The target was a HutD-family protein from Microbacterium: MARRARRGAGAVILRRQRDRTPVAWRNGAGVTEEVAAARTGRIGDGEGDRIAWRVSIATVDKAAPFSRFDGIDRLLMPLTPAGIHLRLSGAARDVSQFDVVAFPGEADVASIEDAPGARDLNLMVDRAFGGGQLVRSYVTGARTLRRRAGQEVVVVVALCPTLRYRGEQLEEGDAIVVDDDRTVILSGYGSVAEATVVRATG

The starting design was a 64-residue minibinder: GSVVIRDGASGEPERLDDSEAREYVAALLEFLGSKAASREFVEERMADPDDPEAAALVERIFAE

Modelled complex:
Amino acid sequence: MARRARRGAGAVILRRQRDRTPVAWRNGAGVTEEVAAARTGRIGDGEGDRIAWRVSIATVDKAAPFSRFDGIDRLLMPLTPAGIHLRLSGAARDVSQFDVVAFPGEADVASIEDAPGARDLNLMVDRAFGGGQLVRSYVTGARTLRRRAGQEVVVVVALCPTLRYRGEQLEEGDAIVVDDDRTVILSGYGSVAEATVVRATG
Amino acid sequence: GSVVIRDGASGEPERLDDSEAREYVAALLEFLGSKAASREFVEERMADPDDPEAAALVERIFAE
Repeated sequence: MARRARRGAGAVILRRQRDRTPVAWRNGAGVTEEVAAARTGRIGDGEGDRIAWRVSIATVDKAAPFSRFDGIDRLLMPLTPAGIHLRLSGAARDVSQFDVVAFPGEADVASIEDAPGARDLNLMVDRAFGGGQLVRSYVTGARTLRRRAGQEVVVVVALCPTLRYRGEQLEEGDAIVVDDDRTVILSGYGSVAEATVVRATG
Repeated sequence: GSVVIRDGASGEPERLDDSEAREYVAALLEFLGSKAASREFVEERMADPDDPEAAALVERIFAE
């Protein structure tokens, strides 16, 4: 009987981008890398162990519709300087680098990009499980990362090559995952994307 | 002992045990170039620099 993913993931705080396996989209328009995820069911309880939450980075190479995710709320932050250009429920929406757009997974959303290599960070949270926050924040010498009361996880993605964790330089795209009671301390000067998931109250 | 710090614009206090506090200050000092400015910068990150635990940590790090 398989355990939930976050039980196994609690032993690994630093998740390097170079260690991820990109998964191509079925339509060929891009790839997705999973940074971290958790599920609410056991493998073998039936098809469709549900994603409780997922942090991922997508590379969008051409205009394409987004997959629908019923029951999921999404937050998207463009990582590349040009931002991302979307059609969101019929309306054009331009999202600048490091700004955040929120939309339900049921929404009709498509990229209207005409240049390859647009990257974005995605936080998806099952609406029945909880809610998410995604923001750009800064490290100014040092920064503590710790789950606060009510938080399920904090995931921090380096947006620059100037940060360190315990002497290890973080490359842009490397992530720190805090899903237990440990305190993580980053050093350096630069921006991060901070994704936080809180459980729904009862 | 433990100390309480504030290290972001949000101002949420974080309580650090002795080991965490030493790691945090070491991280701050890694990128600072002036000892005098370094002391002030470390003190600014303490939620209450008059807390005896915070003062003891600062004195230990910057021993005269």

The site lay on target strands and loops between Y138 and Y189; all lower residue numbers below belong to the binder. G141, A142, I185, S187 and G188 formed an uncharged patch of mostly small residues, accompanied by several threonines and by R143, R146, R148, R164 and R166.

The binder's first helix laid Y24, A27, L28 and F31 on the patch, while E20, E23 and E30 formed salt bridges with R146, R166 and R164, respectively. Its two strands met the target from R143 to R148, and its second helix reached T140. All structures and changes in binding described here were computed, not measured.

## Design 1: A27->L

With A27->L, in the first helix, predicted binding was weaker than at the start. Alanine had rested against S187, and the variant could not be placed reliably on the target. There was probably too little room for leucine.

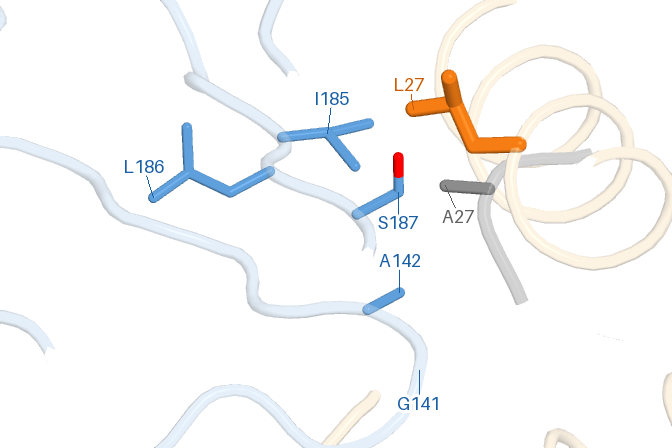
A27->L near target I185 and S187, with the old side chain gray, the new one orange and the target's residues blue. Only one of the repeated predictions is pictured each time, with dashes for its possible hydrogen bonds; some don't hold up in repeat predictions, and the text doesn't count them.

## Design 2: F31->E

F31->E, a turn further along the helix, scored below the starting design. The ring had covered S187 and G188, and no trustworthy complex emerged with glutamate. A likely reason was the cost of stripping water from a carboxylate on an uncharged surface.

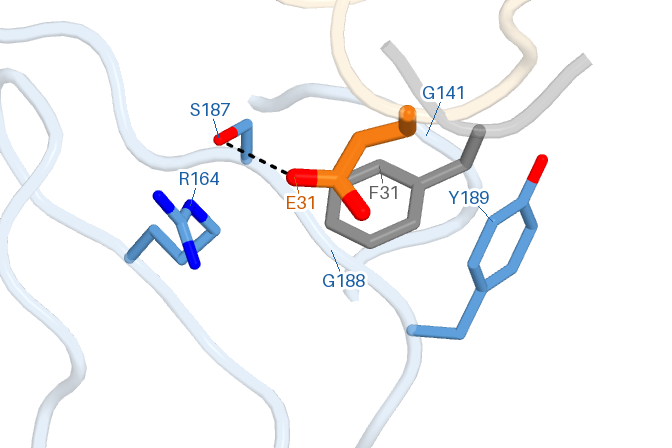
F31->E beside target S187, G188 and Y189.

## Design 3: R15->D

The second-strand mutation R15->D ranked lower than the start. R15 had made a backbone hydrogen bond to R146, which aspartate could in principle also make. The variant's binding mode was uncertain, and the contacts did not explain the loss.

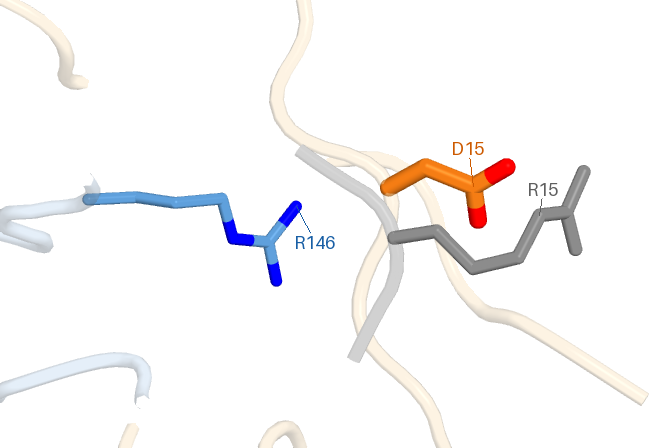
R15->D beside target R146.

## Design 4: R15->E/R45->Q

Together, R15->E/R45->Q weakened predicted binding. R15 had held R146 through the backbone, while R45, in the second helix, had hydrogen-bonded to the side chain and backbone of T140. Both mutations removed positive charge, but the new contacts were unresolved and neither could be blamed alone.

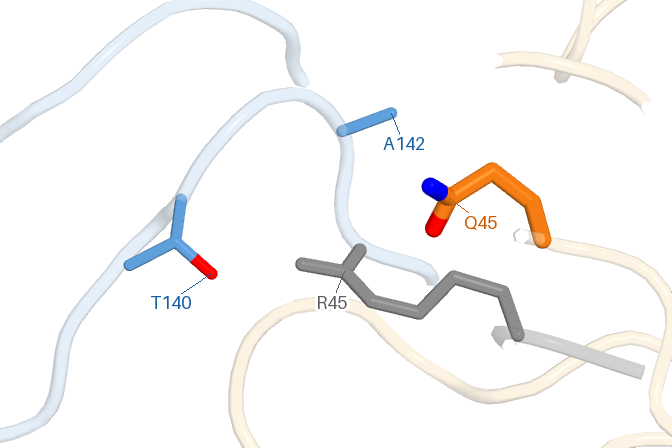
R45->Q near target T140 and A142.

## Design 5: F31->H

F31->H ranked about level with the start and was not kept. Histidine lay on S187 and G188 as phenylalanine had, adding hydrogen bonds to both. Elsewhere, A9 and E14 gained hydrogen bonds around T144 while D7 lost its own, so gains and losses may have cancelled.

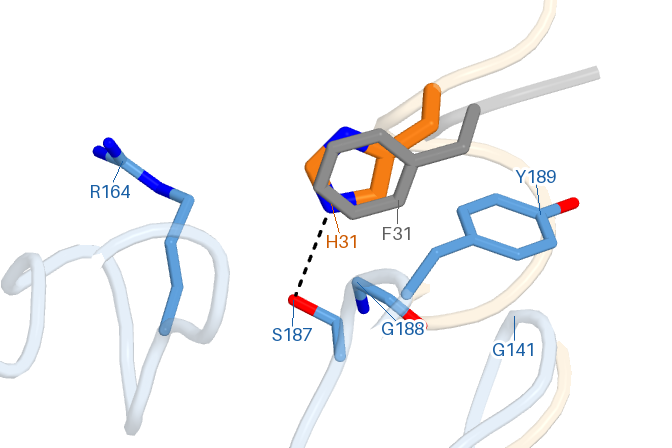
F31->H with target S187 and G188.

## Design 6: I5->Q/E12->Y

The paired strand mutations I5->Q/E12->Y scored below the start. I5 had only grazed T144, and E12 had leaned on R148; the variant gave no dependable arrangement. Losing either a strand-favoring isoleucine or an acid near arginine could have been responsible.

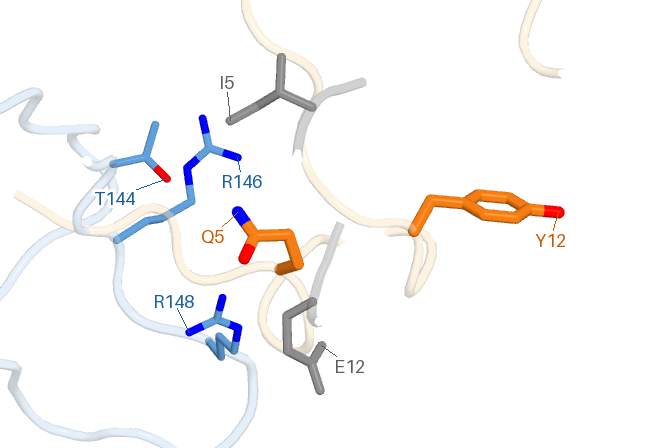
I5->Q/E12->Y, overlaid on the earlier design's pose, near target T144, R146 and R148.

## Design 7: F31->N

Predicted binding was essentially unchanged by F31->N, and the start remained the best design so far. Asparagine touched Y189 instead of S187 and G188. E14 and F41 gained packing, apparently offset by contacts lost from A27, L28 and E30.

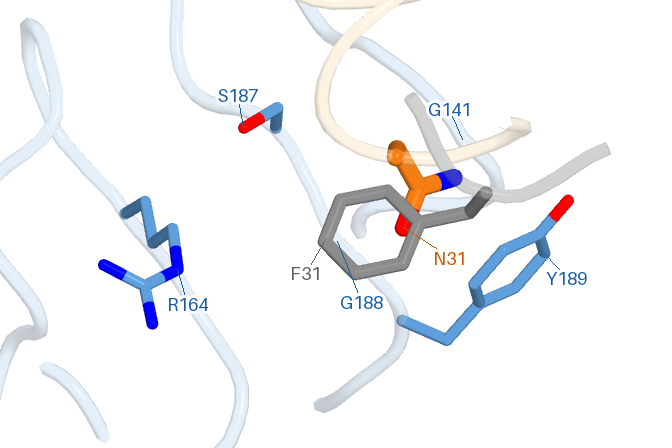
F31->N near target S187, G188 and Y189.

## Design 8: F31->L

F31->L ranked far higher than the start and was carried forward. Leucine kept the contact with G188, gave up S187 and reached G141 and Y189. The surrounding contacts shifted much as they had with asparagine, which pointed to the side chain itself. A branched, nonpolar group seemed to fit this glycine-rich surface better than a flat ring or a polar group.

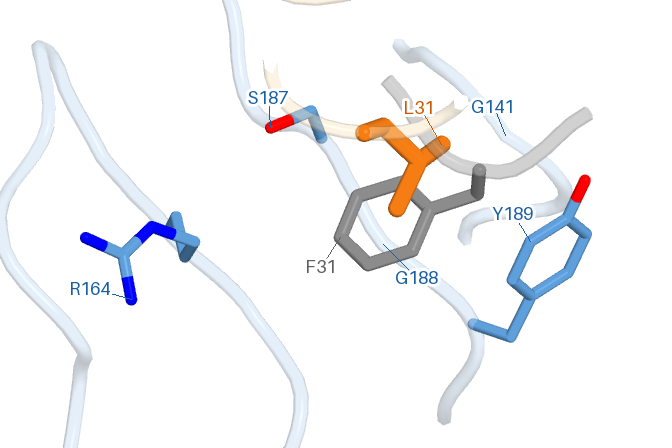
F31->L with target G141, G188 and Y189.

## Design 9: D7->V

D7->V, in the first strand, scored below design 8, the best design so far. Aspartate had touched R143 and hydrogen-bonded to the T144 backbone, whereas valine merely rested on T144. E12, E14 and L16 also lost packing, suggesting that the polar contact had helped to seat the strands.

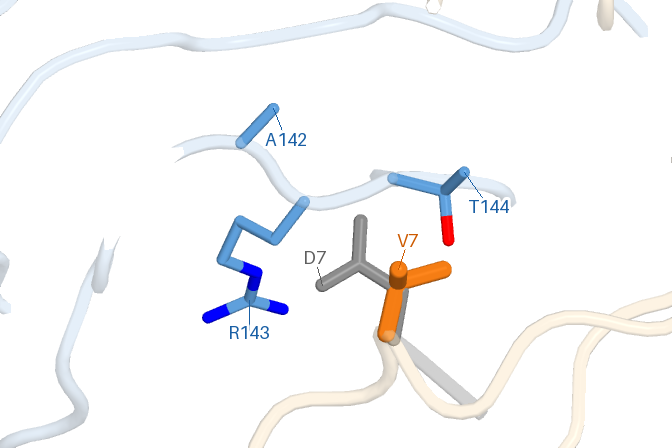
D7->V beside target R143 and T144.

## Design 10: G8->P

Predicted binding was far weaker with the loop mutation G8->P than for design 8. Glycine had only brushed R143, and the variant had no reliable placement. Proline restricts the backbone, and may have disturbed the hydrogen bond from neighboring D7 to T144.

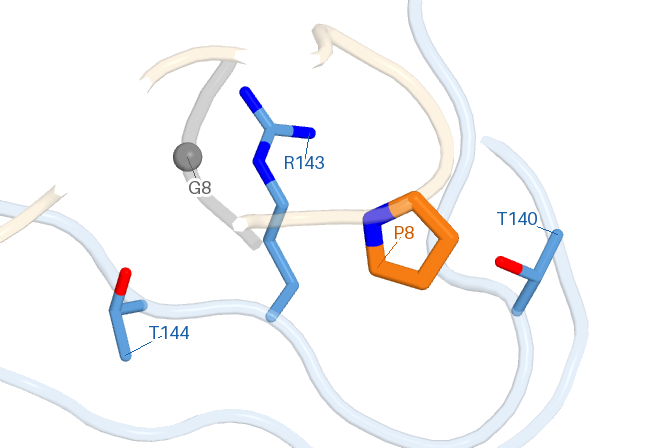
G8->P, overlaid on the earlier design's pose, near target T140, R143 and T144.

## Design 11: E23->F

E23->F, in the first helix, ranked far lower than design 8. Glutamate had lain against I185 and formed a salt bridge with R166. The ring's contacts could not be established, but it had no charge to offer the arginine, a plausible cause of the drop.

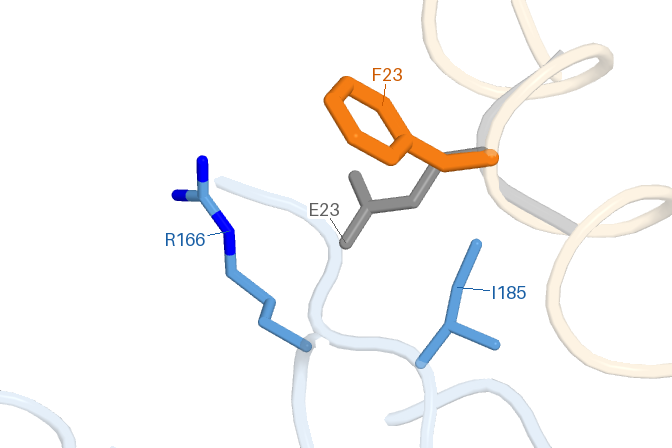
E23->F near target R166 and I185.

## Design 12: E30->D/R45->N

E30->D/R45->N scored above design 8, and both helix mutations were retained. The shorter acid preserved the salt bridge with R164 but no longer packed against it. R45 had hydrogen-bonded to T140 and A142, whereas asparagine made no lasting contact.

Meanwhile A27 gained I185 and L31 gained S187, as D7 lost its hold on R143 and T144 and E12 left R148. The first helix may have settled more closely, though the effects of the two mutations could not be separated.

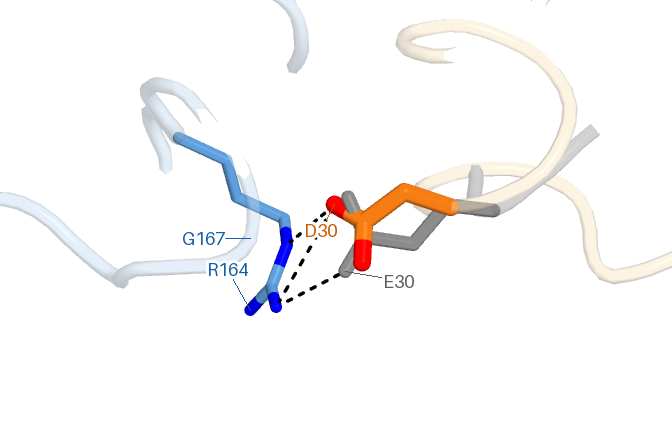
E30->D with target R164 and G167.

## Design 13: Y24->E

Y24->E fell far below design 12 in the ranking. Tyrosine had spanned A142 and I185 from the first helix, and no credible complex was obtained without it. Those nonpolar side chains were probably poor partners for a charged group.

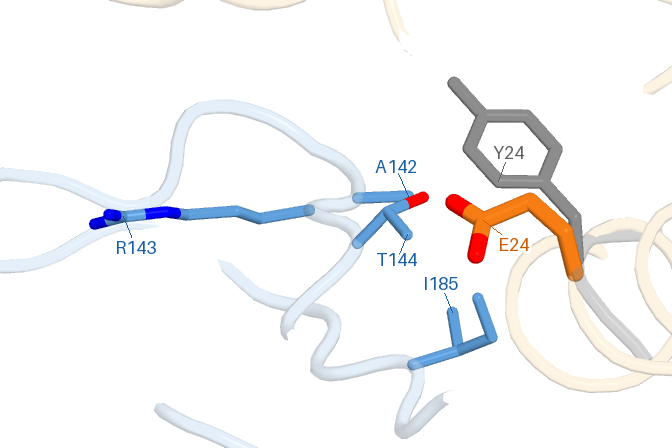
Y24->E, overlaid on the earlier design's pose, near target A142 and I185.

## Design 14: G8->P

Made this time on design 12, G8->P strengthened predicted binding and was kept. Glycine had scarcely reached T140, while the proline ring packed against it. The contrast with design 10 lay in the background: after E30->D/R45->N, D7 no longer hydrogen-bonded to T144, so the loop may have been free to accept proline.

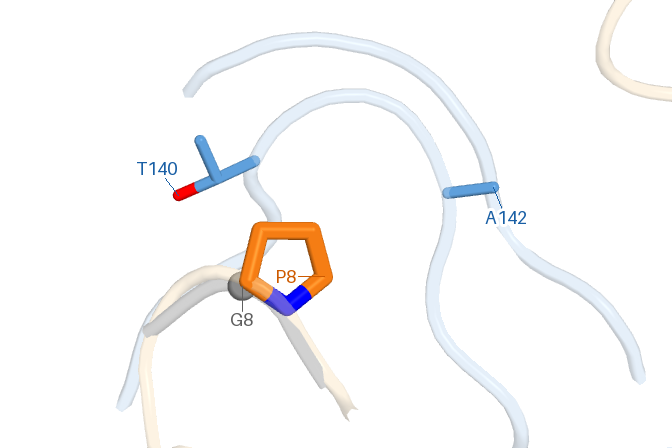
G8->P beside target T140 and A142.

## Design 15: E14->L/E20->D

E14->L/E20->D ranked lower than design 14, the best design so far. In the first helix, D20 reproduced the contacts of E20 with R146 and T183. In the second strand, L14 touched T144 and R146 but forfeited the salt bridges to R146 and R148. That loss was the likelier cause, although neither mutation was tried alone.

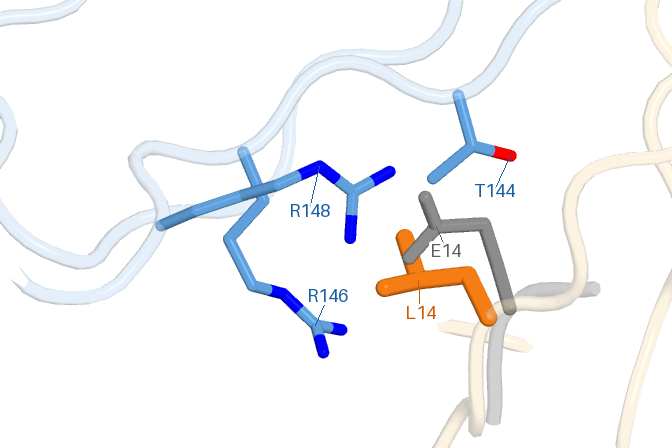
E14->L with target T144, R146 and R148.

## Design 16: D7->L

With D7->L, predicted binding was far weaker than for design 14. Aspartate had by now only skimmed A142 and R143, and leucine hardly met T144, but P8 lost its packing on T140. As with valine, a hydrophobic residue here seemed to unsettle nearby contacts, though these changes did not fully explain so large a drop.

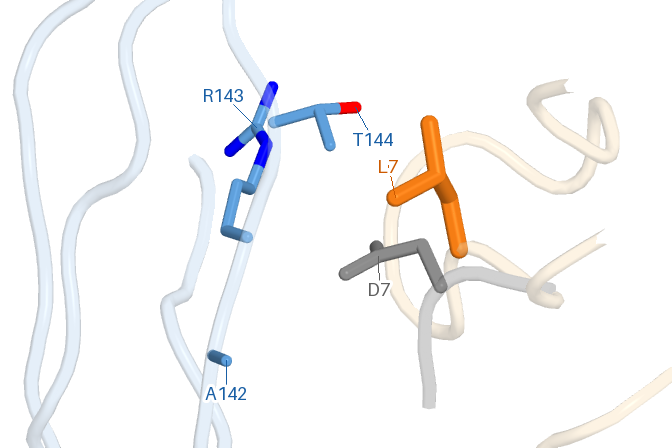
D7->L near target A142, R143 and T144.

## The final design and the target's preferences

Design 14 was the best overall and ranked far above the start. It carried G8->P/E30->D/F31->L/R45->N: GSVVIRDPASGEPERLDDSEAREYVAALLDLLGSKAASREFVEENMADPDDPEAAALVERIFAE

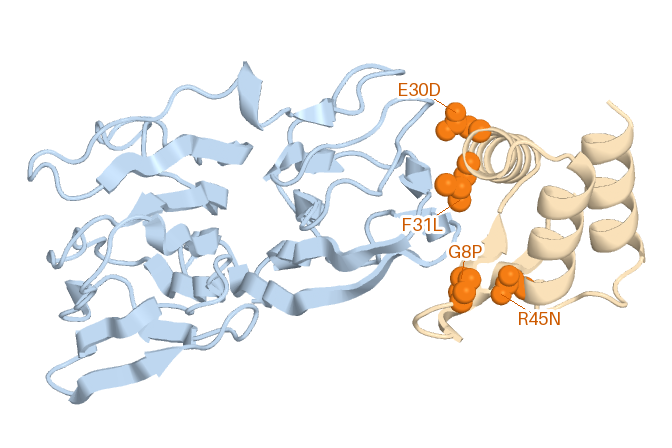
The final complex, with the target pale blue, the binder pale orange and the side chains that differ from the start as orange spheres.

The predictions favored a nonpolar helix face on the target's uncharged patch. Leucine at position 31 covered G141, S187 and G188, and outranked the aromatic, polar and acidic alternatives tried. Beside it, the Y24 ring lay on A142 and I185, the small A27 on I185 and L28 on A142, with F41 reaching G141 from the second helix.

Around that face, they favored acids opposite the arginines: E14 with R146 and R148, E20 with R146, E23 with R166 and D30 with R164. R15 supplied a backbone hydrogen bond to R146, and proline at position 8 added packing on T140, helping only once D30 and N45 were present.

The predictions argued against acids at positions 15, 24 and 31, extra bulk at 27, and hydrophobic replacements for D7, E23 and probably E14.